The target was the Asp23/Gls24 family envelope stress response protein of Mycoplasmopsis gallinacea: MNSITISNNKILTYVVEESALFDAINIAIKQIKYVRLIGEPRLSFDDSKSNLQIYLSIKINTKNEGIDSFDVLKEVVSSVEKACSFLIDQKPINVQVVVLDNN

The starting binder was an antibody Fv: VH: EVQLLESGGGLVQPGGSLRLSCAASGFLVELRGMNWVRQAPGKGLEWVSSISGRGGYTYYADSLKGRFTISRDNSKNTLYLQMNSLRAEDTAVYYCARQRSTYFDIWGQGTLVTVSS VL: QSVLTQPPSASGTPGQRVTISCTGTSSNINMGDDVSWYQQLPGTAPKLLIYGGNIRASGVPNRFSGSKSGTSASLAISGLRSEDFADYYCGTADLSLLRFVFGGGTRLEIK

A model of the two together, with the target as the first chain:
Amino acid sequence: MNSITISNNKILTYVVEESALFDAINIAIKQIKYVRLIGEPRLSFDDSKSNLQIYLSIKINTKNEGIDSFDVLKEVVSSVEKACSFLIDQKPINVQVVVLDNN
Amino acid sequence: EVQLLESGGGLVQPGGSLRLSCAASGFLVELRGMNWVRQAPGKGLEWVSSISGRGGYTYYADSLKGRFTISRDNSKNTLYLQMNSLRAEDTAVYYCARQRSTYFDIWGQGTLVTVSS
Amino acid sequence: QSVLTQPPSASGTPGQRVTISCTGTSSNINMGDDVSWYQQLPGTAPKLLIYGGNIRASGVPNRFSGSKSGTSASLAISGLRSEDFADYYCGTADLSLLRFVFGGGTRLEIK
């Protein structure tokens, strides 16, 4: 899970940006029908913090409404990418999704 | 040294168009979120638009109703705001601002846009 | 429409401490709690003072401090000086709408 590292301004700055990314991701997914985020997002930064990878575990339940689960998944990826791009200075975002229950 | 310099403001009639420029130095605009913020005379700050550094995603205040377009030219290291169908209520000083996360760390001096007959 | 509420004015005398509040709306669409504060001296552009609710920007004196709790934030200025006469704005991101918002601003008078 989250490692706890406490230091001066650099760690404080990192936690603030990570917290905003967590909020952006959670809010973006909550706005999408038929989807629940399971657990918390996991973020992976390279040493330069120039490449952000986002790992999500979701459940998709279309409730027999004829909705294509792949279209829901694409909406998840694009919505998370747009929400995170609102906050991030650099480099591509890579959203990797594990679908736990495919209805 | 990091600096932002707006230009292109002036007097324009209602319904007219104007393009604002924001020349950046000391950093590459393609690598940072860039924003326009305006301030009507005697009023507070109002965020207008943002363009992300990565992927070029754009974001707009609802009050613009699709009349404004944010863009950039990376070869000139310059941010733009295209303003169409201008109205009297668009009269303001327009600032460009460099973004980091949820805040604006560097601001330009502003350029005045006056929309009047 | 303002999502962030600030008092329109505040005042103090040199050497005193003043606090300016910034209150967000309580709703299911939560505004981020990463509040920033900007100083705008008369006739000038805004300048960042505080980000992340309580972190001073580079070059900002330590007599400026920020605090936050839930949907509320405060800017405190201790040891007031005549050069602190300015308008002060709080700002945050609305992560549900992917927009930035500012408070209405607080005019600080030094008497």

The site was mostly helical, taking in target residues from N9 to Q31 and from S78 to L87, plus the loop around D89 and Q90. At the start, CDR-L3 lay against a hydrophobic patch around F86, CDR-H2 reached from K82 to K91, and arginines in CDR-H1 and CDR-H3 paired with D89 and E17.

Below, heavy- and light-chain residues carry H: and L: and are numbered sequentially along each chain; target residues have no prefix. Each variant was made from and compared with the parent sequence, meaning the best design up to that point. All structures and outcomes were computed, with no experiment behind them.

The H:L31->I variant looked, in the prediction, neither better nor worse as a binder than the parent sequence, which was retained. Both isomers only grazed D89 and Q90 from CDR-H1, so moving the side chain's branch point probably had little to disturb.

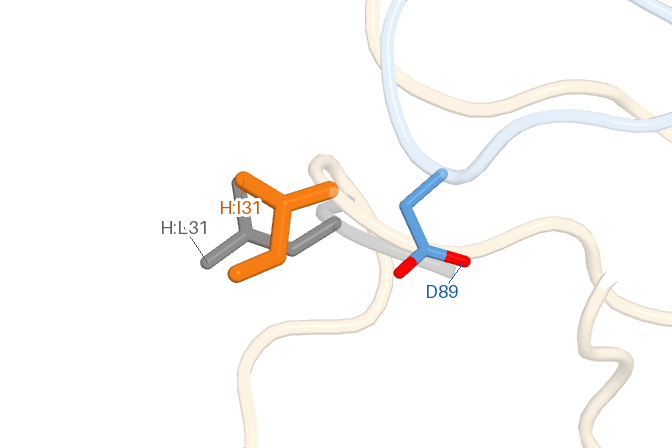
H:L31->I beside D89, with the old side chain in gray, the new one in orange and the target in blue. Here and below, any dashes link polar atoms that lie close in one sampled model; the discussion ignores those that don't recur across predictions.

The combination of H:T58->Y, L:I55->L and L:L98->M lowered predicted binding and was dropped. The methionine in CDR-L3 still lay against K82, A83 and F86, and H:Y58 only brushed K82, as threonine had. L:L55 lost a faint contact with L12, and H:S52 came away from S85. These modest changes did not single out a cause.

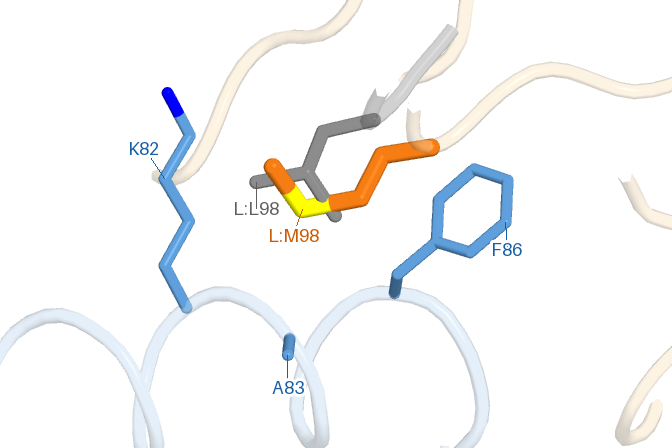
L:L98->M with target residues K82, A83 and F86.

By the model's reckoning, the variant with H:R54->S, H:Y57->D and L:L98->M was a far weaker binder than the parent sequence. It could not be placed reliably, so its contacts were unknown. In the parent's CDR-H2, H:R54 had rested on Q90 and K91, and H:Y57 on K82 and S85. Trading that ring for a short acid may have removed useful packing.

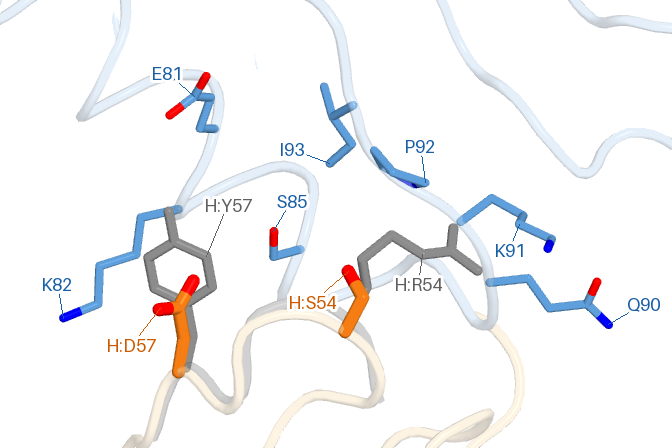
H:R54->S and H:Y57->D laid onto the parent's pose, near E81, K82, S85, Q90 and K91.

Variant L:S96->D showed essentially no change in computed affinity and was not kept. The backbone at this CDR-L3 position still hydrogen-bonded to Q31, and the aspartate added a bond of its own. Polar groups give up water to pair with each other, which may have cancelled the gain.

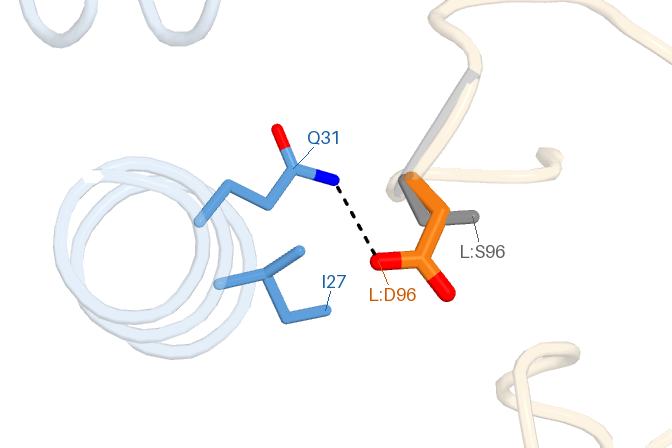
L:S96->D with target residues I27 and Q31.

Modelled with the target, the variant carrying H:Y57->S, H:Q99->W and L:F100->I seemed a much weaker binder. No dependable arrangement of the complex emerged. The substitutions removed the rings lying against K82, S85 and F86, and put a bulky indole where H:Q99 in CDR-H3 had bonded to the F86 backbone. Any of these could have mattered.

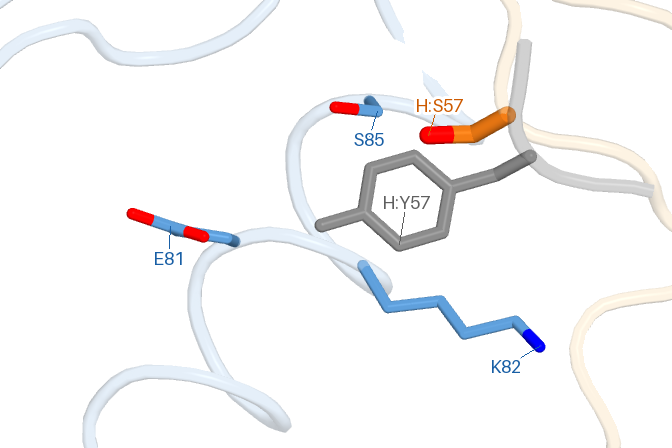
H:Y57->S with target residues E81, K82 and S85.

The variant with H:R32->Y, H:Y59->W and L:L98->E looked like a far worse binder in the prediction. H:Y32 could not replace the salt bridge to D89. H:W59 still covered K82 and F86 but lacked the tyrosine's hydrogen bonds to their backbone. L:E98 made only glancing contact with A83 and F86, a surface probably ill suited to a charge. H:S52 also left S85, and L:L95 left A24.

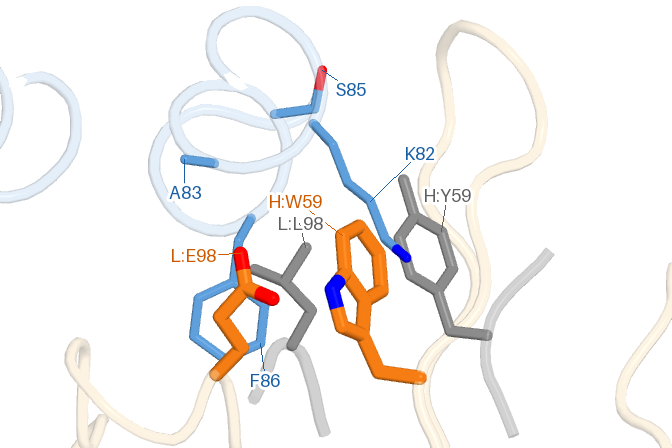
H:Y59->W and L:L98->E around K82, A83, S85 and F86.

Together, L:A93->P, L:L95->A and L:L98->P sharply lowered predicted binding. The model found no trustworthy placement. L:A93 had hardly reached F86, but the two leucines had covered the patch formed by A24, A83, F86 and L87. Losing them plausibly stripped away hydrophobic contact, while the prolines may have distorted CDR-L3.

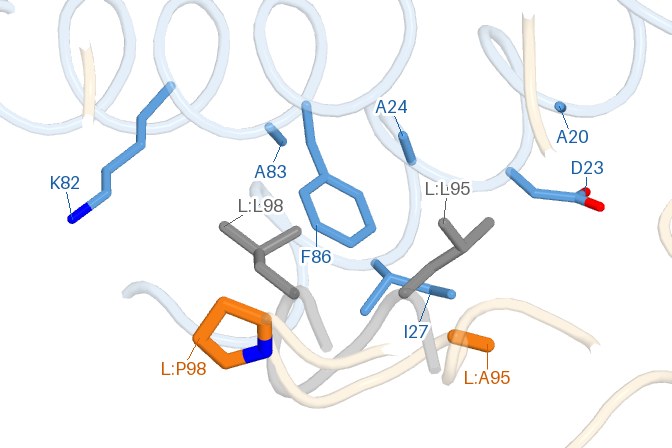
L:L95->A and L:L98->P laid onto the parent's pose, near D23, A24, K82, A83 and F86.

The model judged the variant with H:R32->M, H:T58->S and L:L98->I a far weaker binder than the parent sequence. The neutral methionine gave up the D89 salt bridge, while H:S58 stayed at the fringe of K82. L:I98 kept A83 and F86 but lost K82, and nearby L:L95 no longer rested on A24 or F86. Both the missing charge and the altered shape may have contributed.

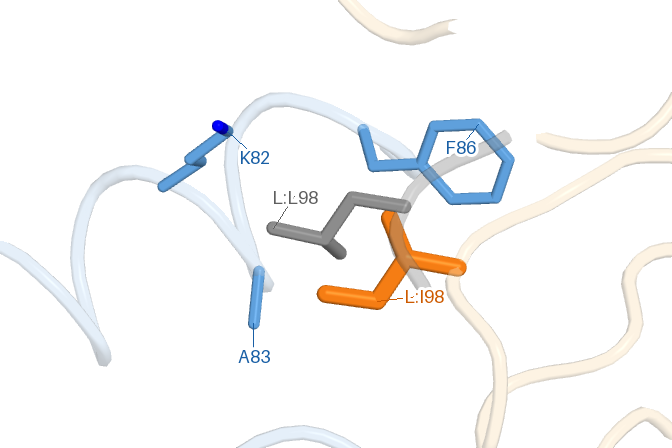
L:L98->I with target residues K82, A83 and F86.

Variant H:R100->I left computed affinity about where it was, and the parent sequence stood. The CDR-H3 salt bridge to E17 disappeared, and the isoleucine merely skimmed D89. That ion pair was apparently worth little, as is common when water competes for both charges.

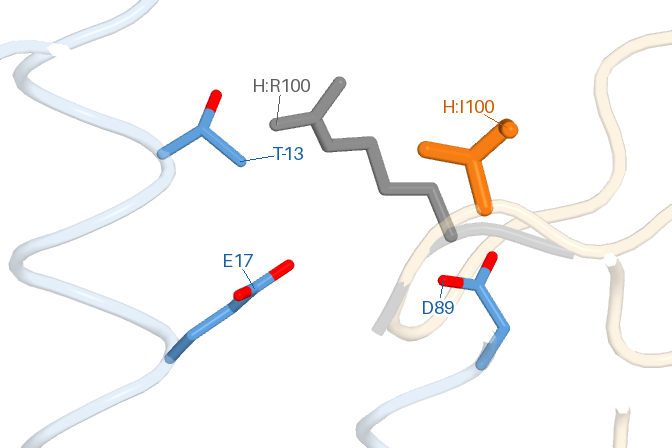
H:R100->I with target residues T13, E17 and D89.

In the modelled complex, the variant with H:R54->G and H:G55->S seemed a stronger binder, and it became the parent sequence. Glycine gave up the arginine's contacts with Q90 and K91, while H:S55 gained a hydrogen bond to S85. That bond, or a CDR-H2 turn eased by moving its glycine, may have helped, but neither substitution was tested alone. Elsewhere, L:D34 now sat close to the similarly charged D23.

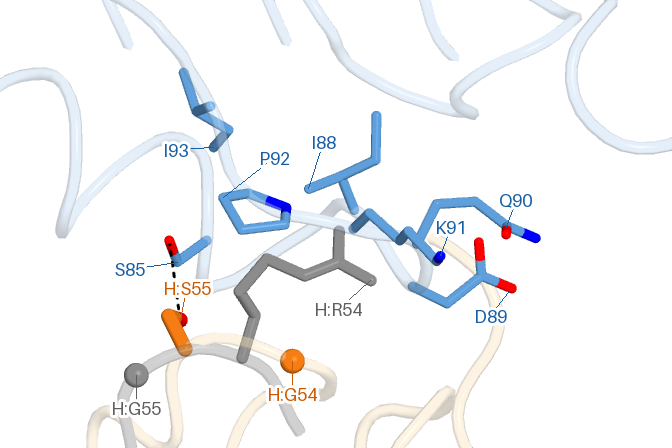
H:R54->G and H:G55->S near S85 and the target stretch from I88 to I93.

Next, H:S55->R with H:Y59->S lowered predicted binding, and the pair was discarded. The arginine exchanged the S85 hydrogen bond for packing and a salt bridge with E81. The small H:S59, however, lost both the packing and the backbone hydrogen bonds at K82 and F86. The tyrosine's loss probably outweighed the new ion pair.

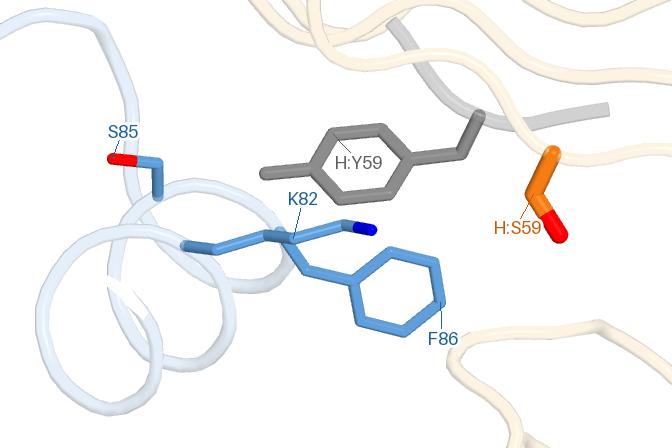
H:Y59->S with target residues K82, S85 and F86.

By the model's reckoning, the L:D34->Y variant was a stronger binder than the parent sequence, which it replaced. The aspartate in CDR-L1 had held a negative charge near D23. Tyrosine instead settled against S19, A20 and D23, hydrogen-bonding to the backbone of S19 and A20 and to the side chains of S19 and D23. This lone substitution likely helped by both relieving repulsion and adding a close polar fit.

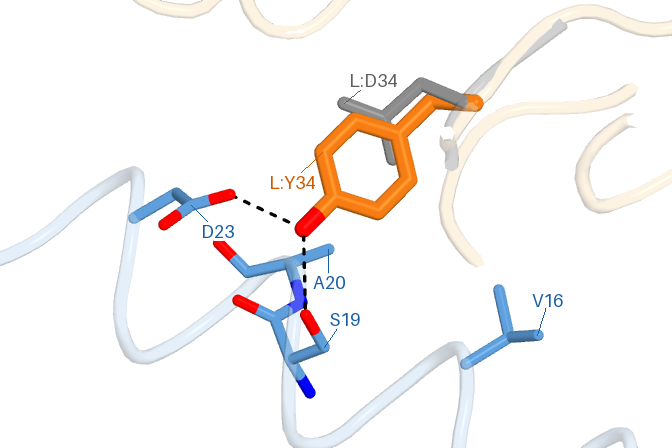
L:D34->Y with target residues V16, S19, A20 and D23.

Variant L:S58->R brought no real change in computed affinity and was left behind. Neither residue at this CDR-L2 position made lasting contact with the target. A hydrogen bond that H:Y57 had by then formed with E81 disappeared at no evident cost.

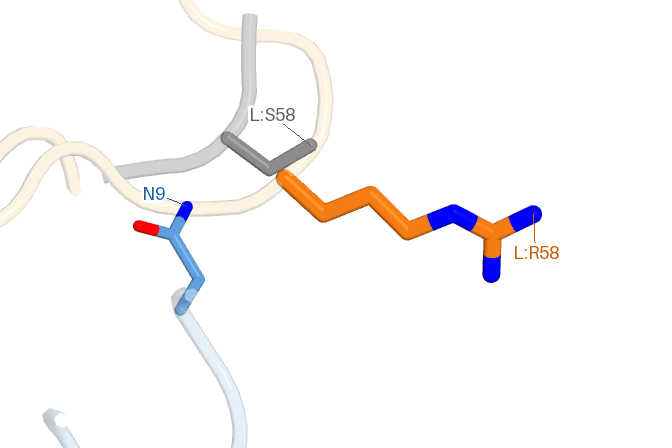
L:S58->R with target residue N9.

Modelled with the target, the variant carrying H:R32->K, L:I29->V and L:S96->A seemed a stronger binder, and all three substitutions were carried forward. Lysine preserved the packing and salt bridge at D89, alanine kept the backbone bond to Q31, and L:V29, like the isoleucine, made no regular contact. Elsewhere, H:Y103 gained a hydrogen bond to E17 while H:S55 lost its bond to S85. The contacts did not reveal which substitution helped.

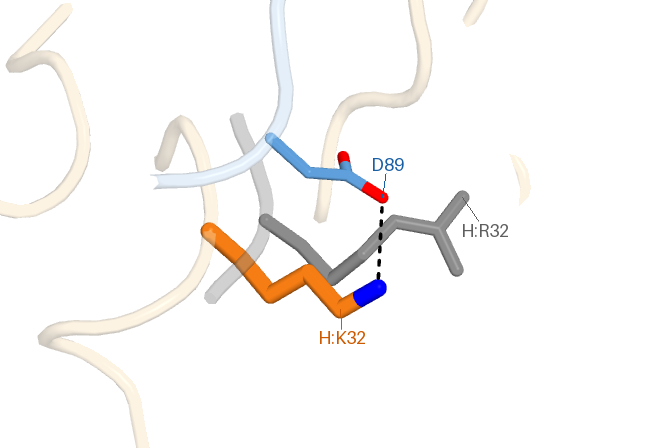
H:R32->K with target residue D89.

The variant with L:Y51->H, L:I55->P and L:L95->F looked like a worse binder in the prediction and was set aside. In the parent sequence, the framework residue L:Y51 lay against T13 and hydrogen-bonded to it, and L:I55 rested on L12; neither replacement kept those contacts. L:F95 gained A20 and I27 but left F86. CDR-H3 also lost bonds to E17 and the L87 backbone, suggesting that the disturbance spread across chains.

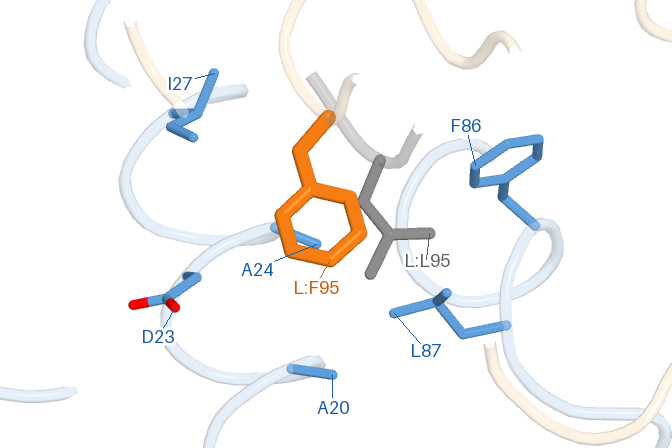
L:L95->F among A20, D23, A24, I27, F86 and L87.

Combining H:Y57->T, L:R56->Y and L:L95->P greatly lowered predicted binding. Threonine kept K82 but lost E81 and S85, L:Y56 lost a faint contact with N9, and proline no longer reached F86 or L87. The Fv shifted, drawing H:L31 from the contacts it had developed with Q90 and undoing H:K32's packing against D89. New contacts with D89, K91 and I27 evidently did not compensate.

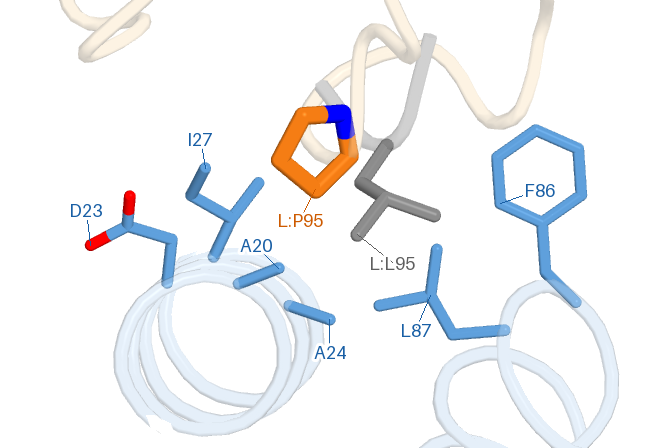
L:L95->P among A20, D23, A24, I27, F86 and L87.

The model judged the variant with L:Y34->I, L:L98->Y and L:F100->Y a far weaker binder than the parent sequence. Isoleucine only grazed A20, forfeiting the tyrosine's network around S19 and D23. L:Y98 lost K82, although L:Y100 added a bond to the F86 backbone. The Fv again moved, gaining a bond from L:D33 to S19 but loosening CDR-H1 from D89 and Q90. The lost network and a bulkier CDR-L3 were both plausible causes.

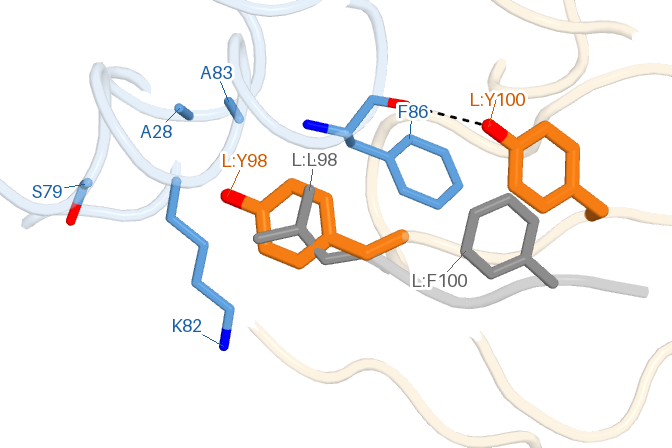
L:L98->Y and L:F100->Y near K82, A83 and F86.

Variant H:S52->Y showed a large loss in computed affinity and was not kept. The tyrosine in CDR-H2 still touched S85, but H:L31 lost its packing and backbone bond with Q90, and H:Y103 its bond to E17. The ring probably needed more room than the position offered, unsettling the other heavy-chain loops.

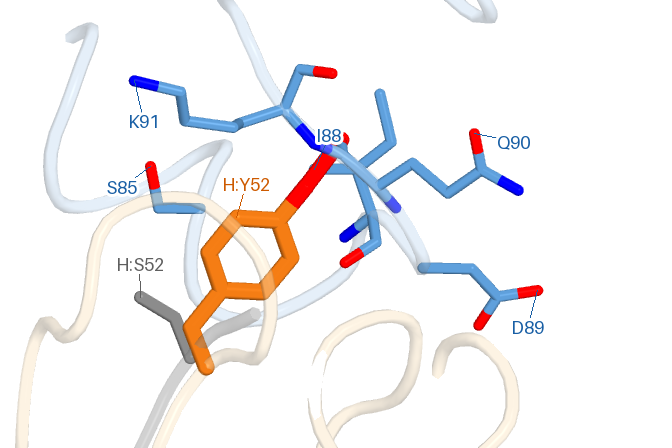
H:S52->Y near S85 and the target stretch from I88 to K91.

The best design overall carried H:R32->K, H:R54->G, H:G55->S, L:I29->V, L:D34->Y and L:S96->A. Its interface was modelled with confidence, and it was predicted to bind far better than the starting Fv.

Its sequence was: VH: EVQLLESGGGLVQPGGSLRLSCAASGFLVELKGMNWVRQAPGKGLEWVSSISGGSGYTYYADSLKGRFTISRDNSKNTLYLQMNSLRAEDTAVYYCARQRSTYFDIWGQGTLVTVSS VL: QSVLTQPPSASGTPGQRVTISCTGTSSNVNMGDYVSWYQQLPGTAPKLLIYGGNIRASGVPNRFSGSKSGTSASLAISGLRSEDFADYYCGTADLALLRFVFGGGTRLEIK

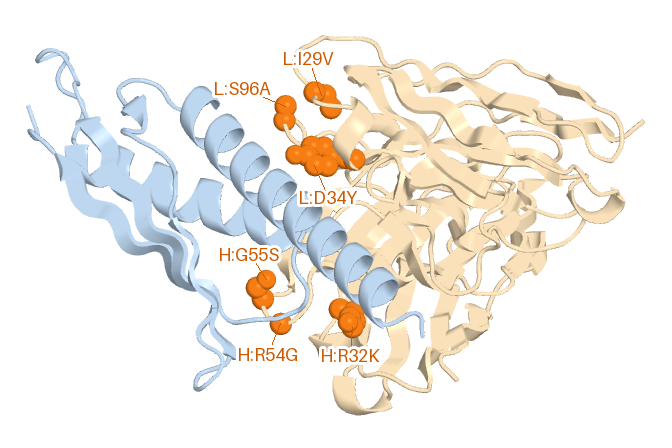
The final complex, with the target in pale blue, the binder in pale orange and side chains that differ from the start as orange spheres.

Taken together, the predictions favored a binder that surrounded F86. L:L95, L:L98 and L:F100 supplied hydrophobic cover, H:Y59 and H:Q99 bonded to the target's backbone, and H:Y57 laid a ring against K82 and S85. Every variant that altered this group fared worse, although each carried several substitutions, so the individual requirements remained inferences. At the acidic flanks, the predictions favored a neutral, hydrogen-bonding ring, L:Y34, beside S19 and D23, and apparently a positive side chain, H:K32 or H:R32, facing D89. H:L31, H:R100 and L:S96 each tolerated a replacement.

The clearest things to avoid were an acid in place of L:Y34 and a bulky ring in place of the small H:S52. Prolines in CDR-L3, a charge against the F86 patch and shortened CDR-H2 tyrosines were also suspect. An added hydrogen bond or salt bridge did not by itself ensure better predicted binding; the favored designs kept the packing around F86 while adjusting the residues around it.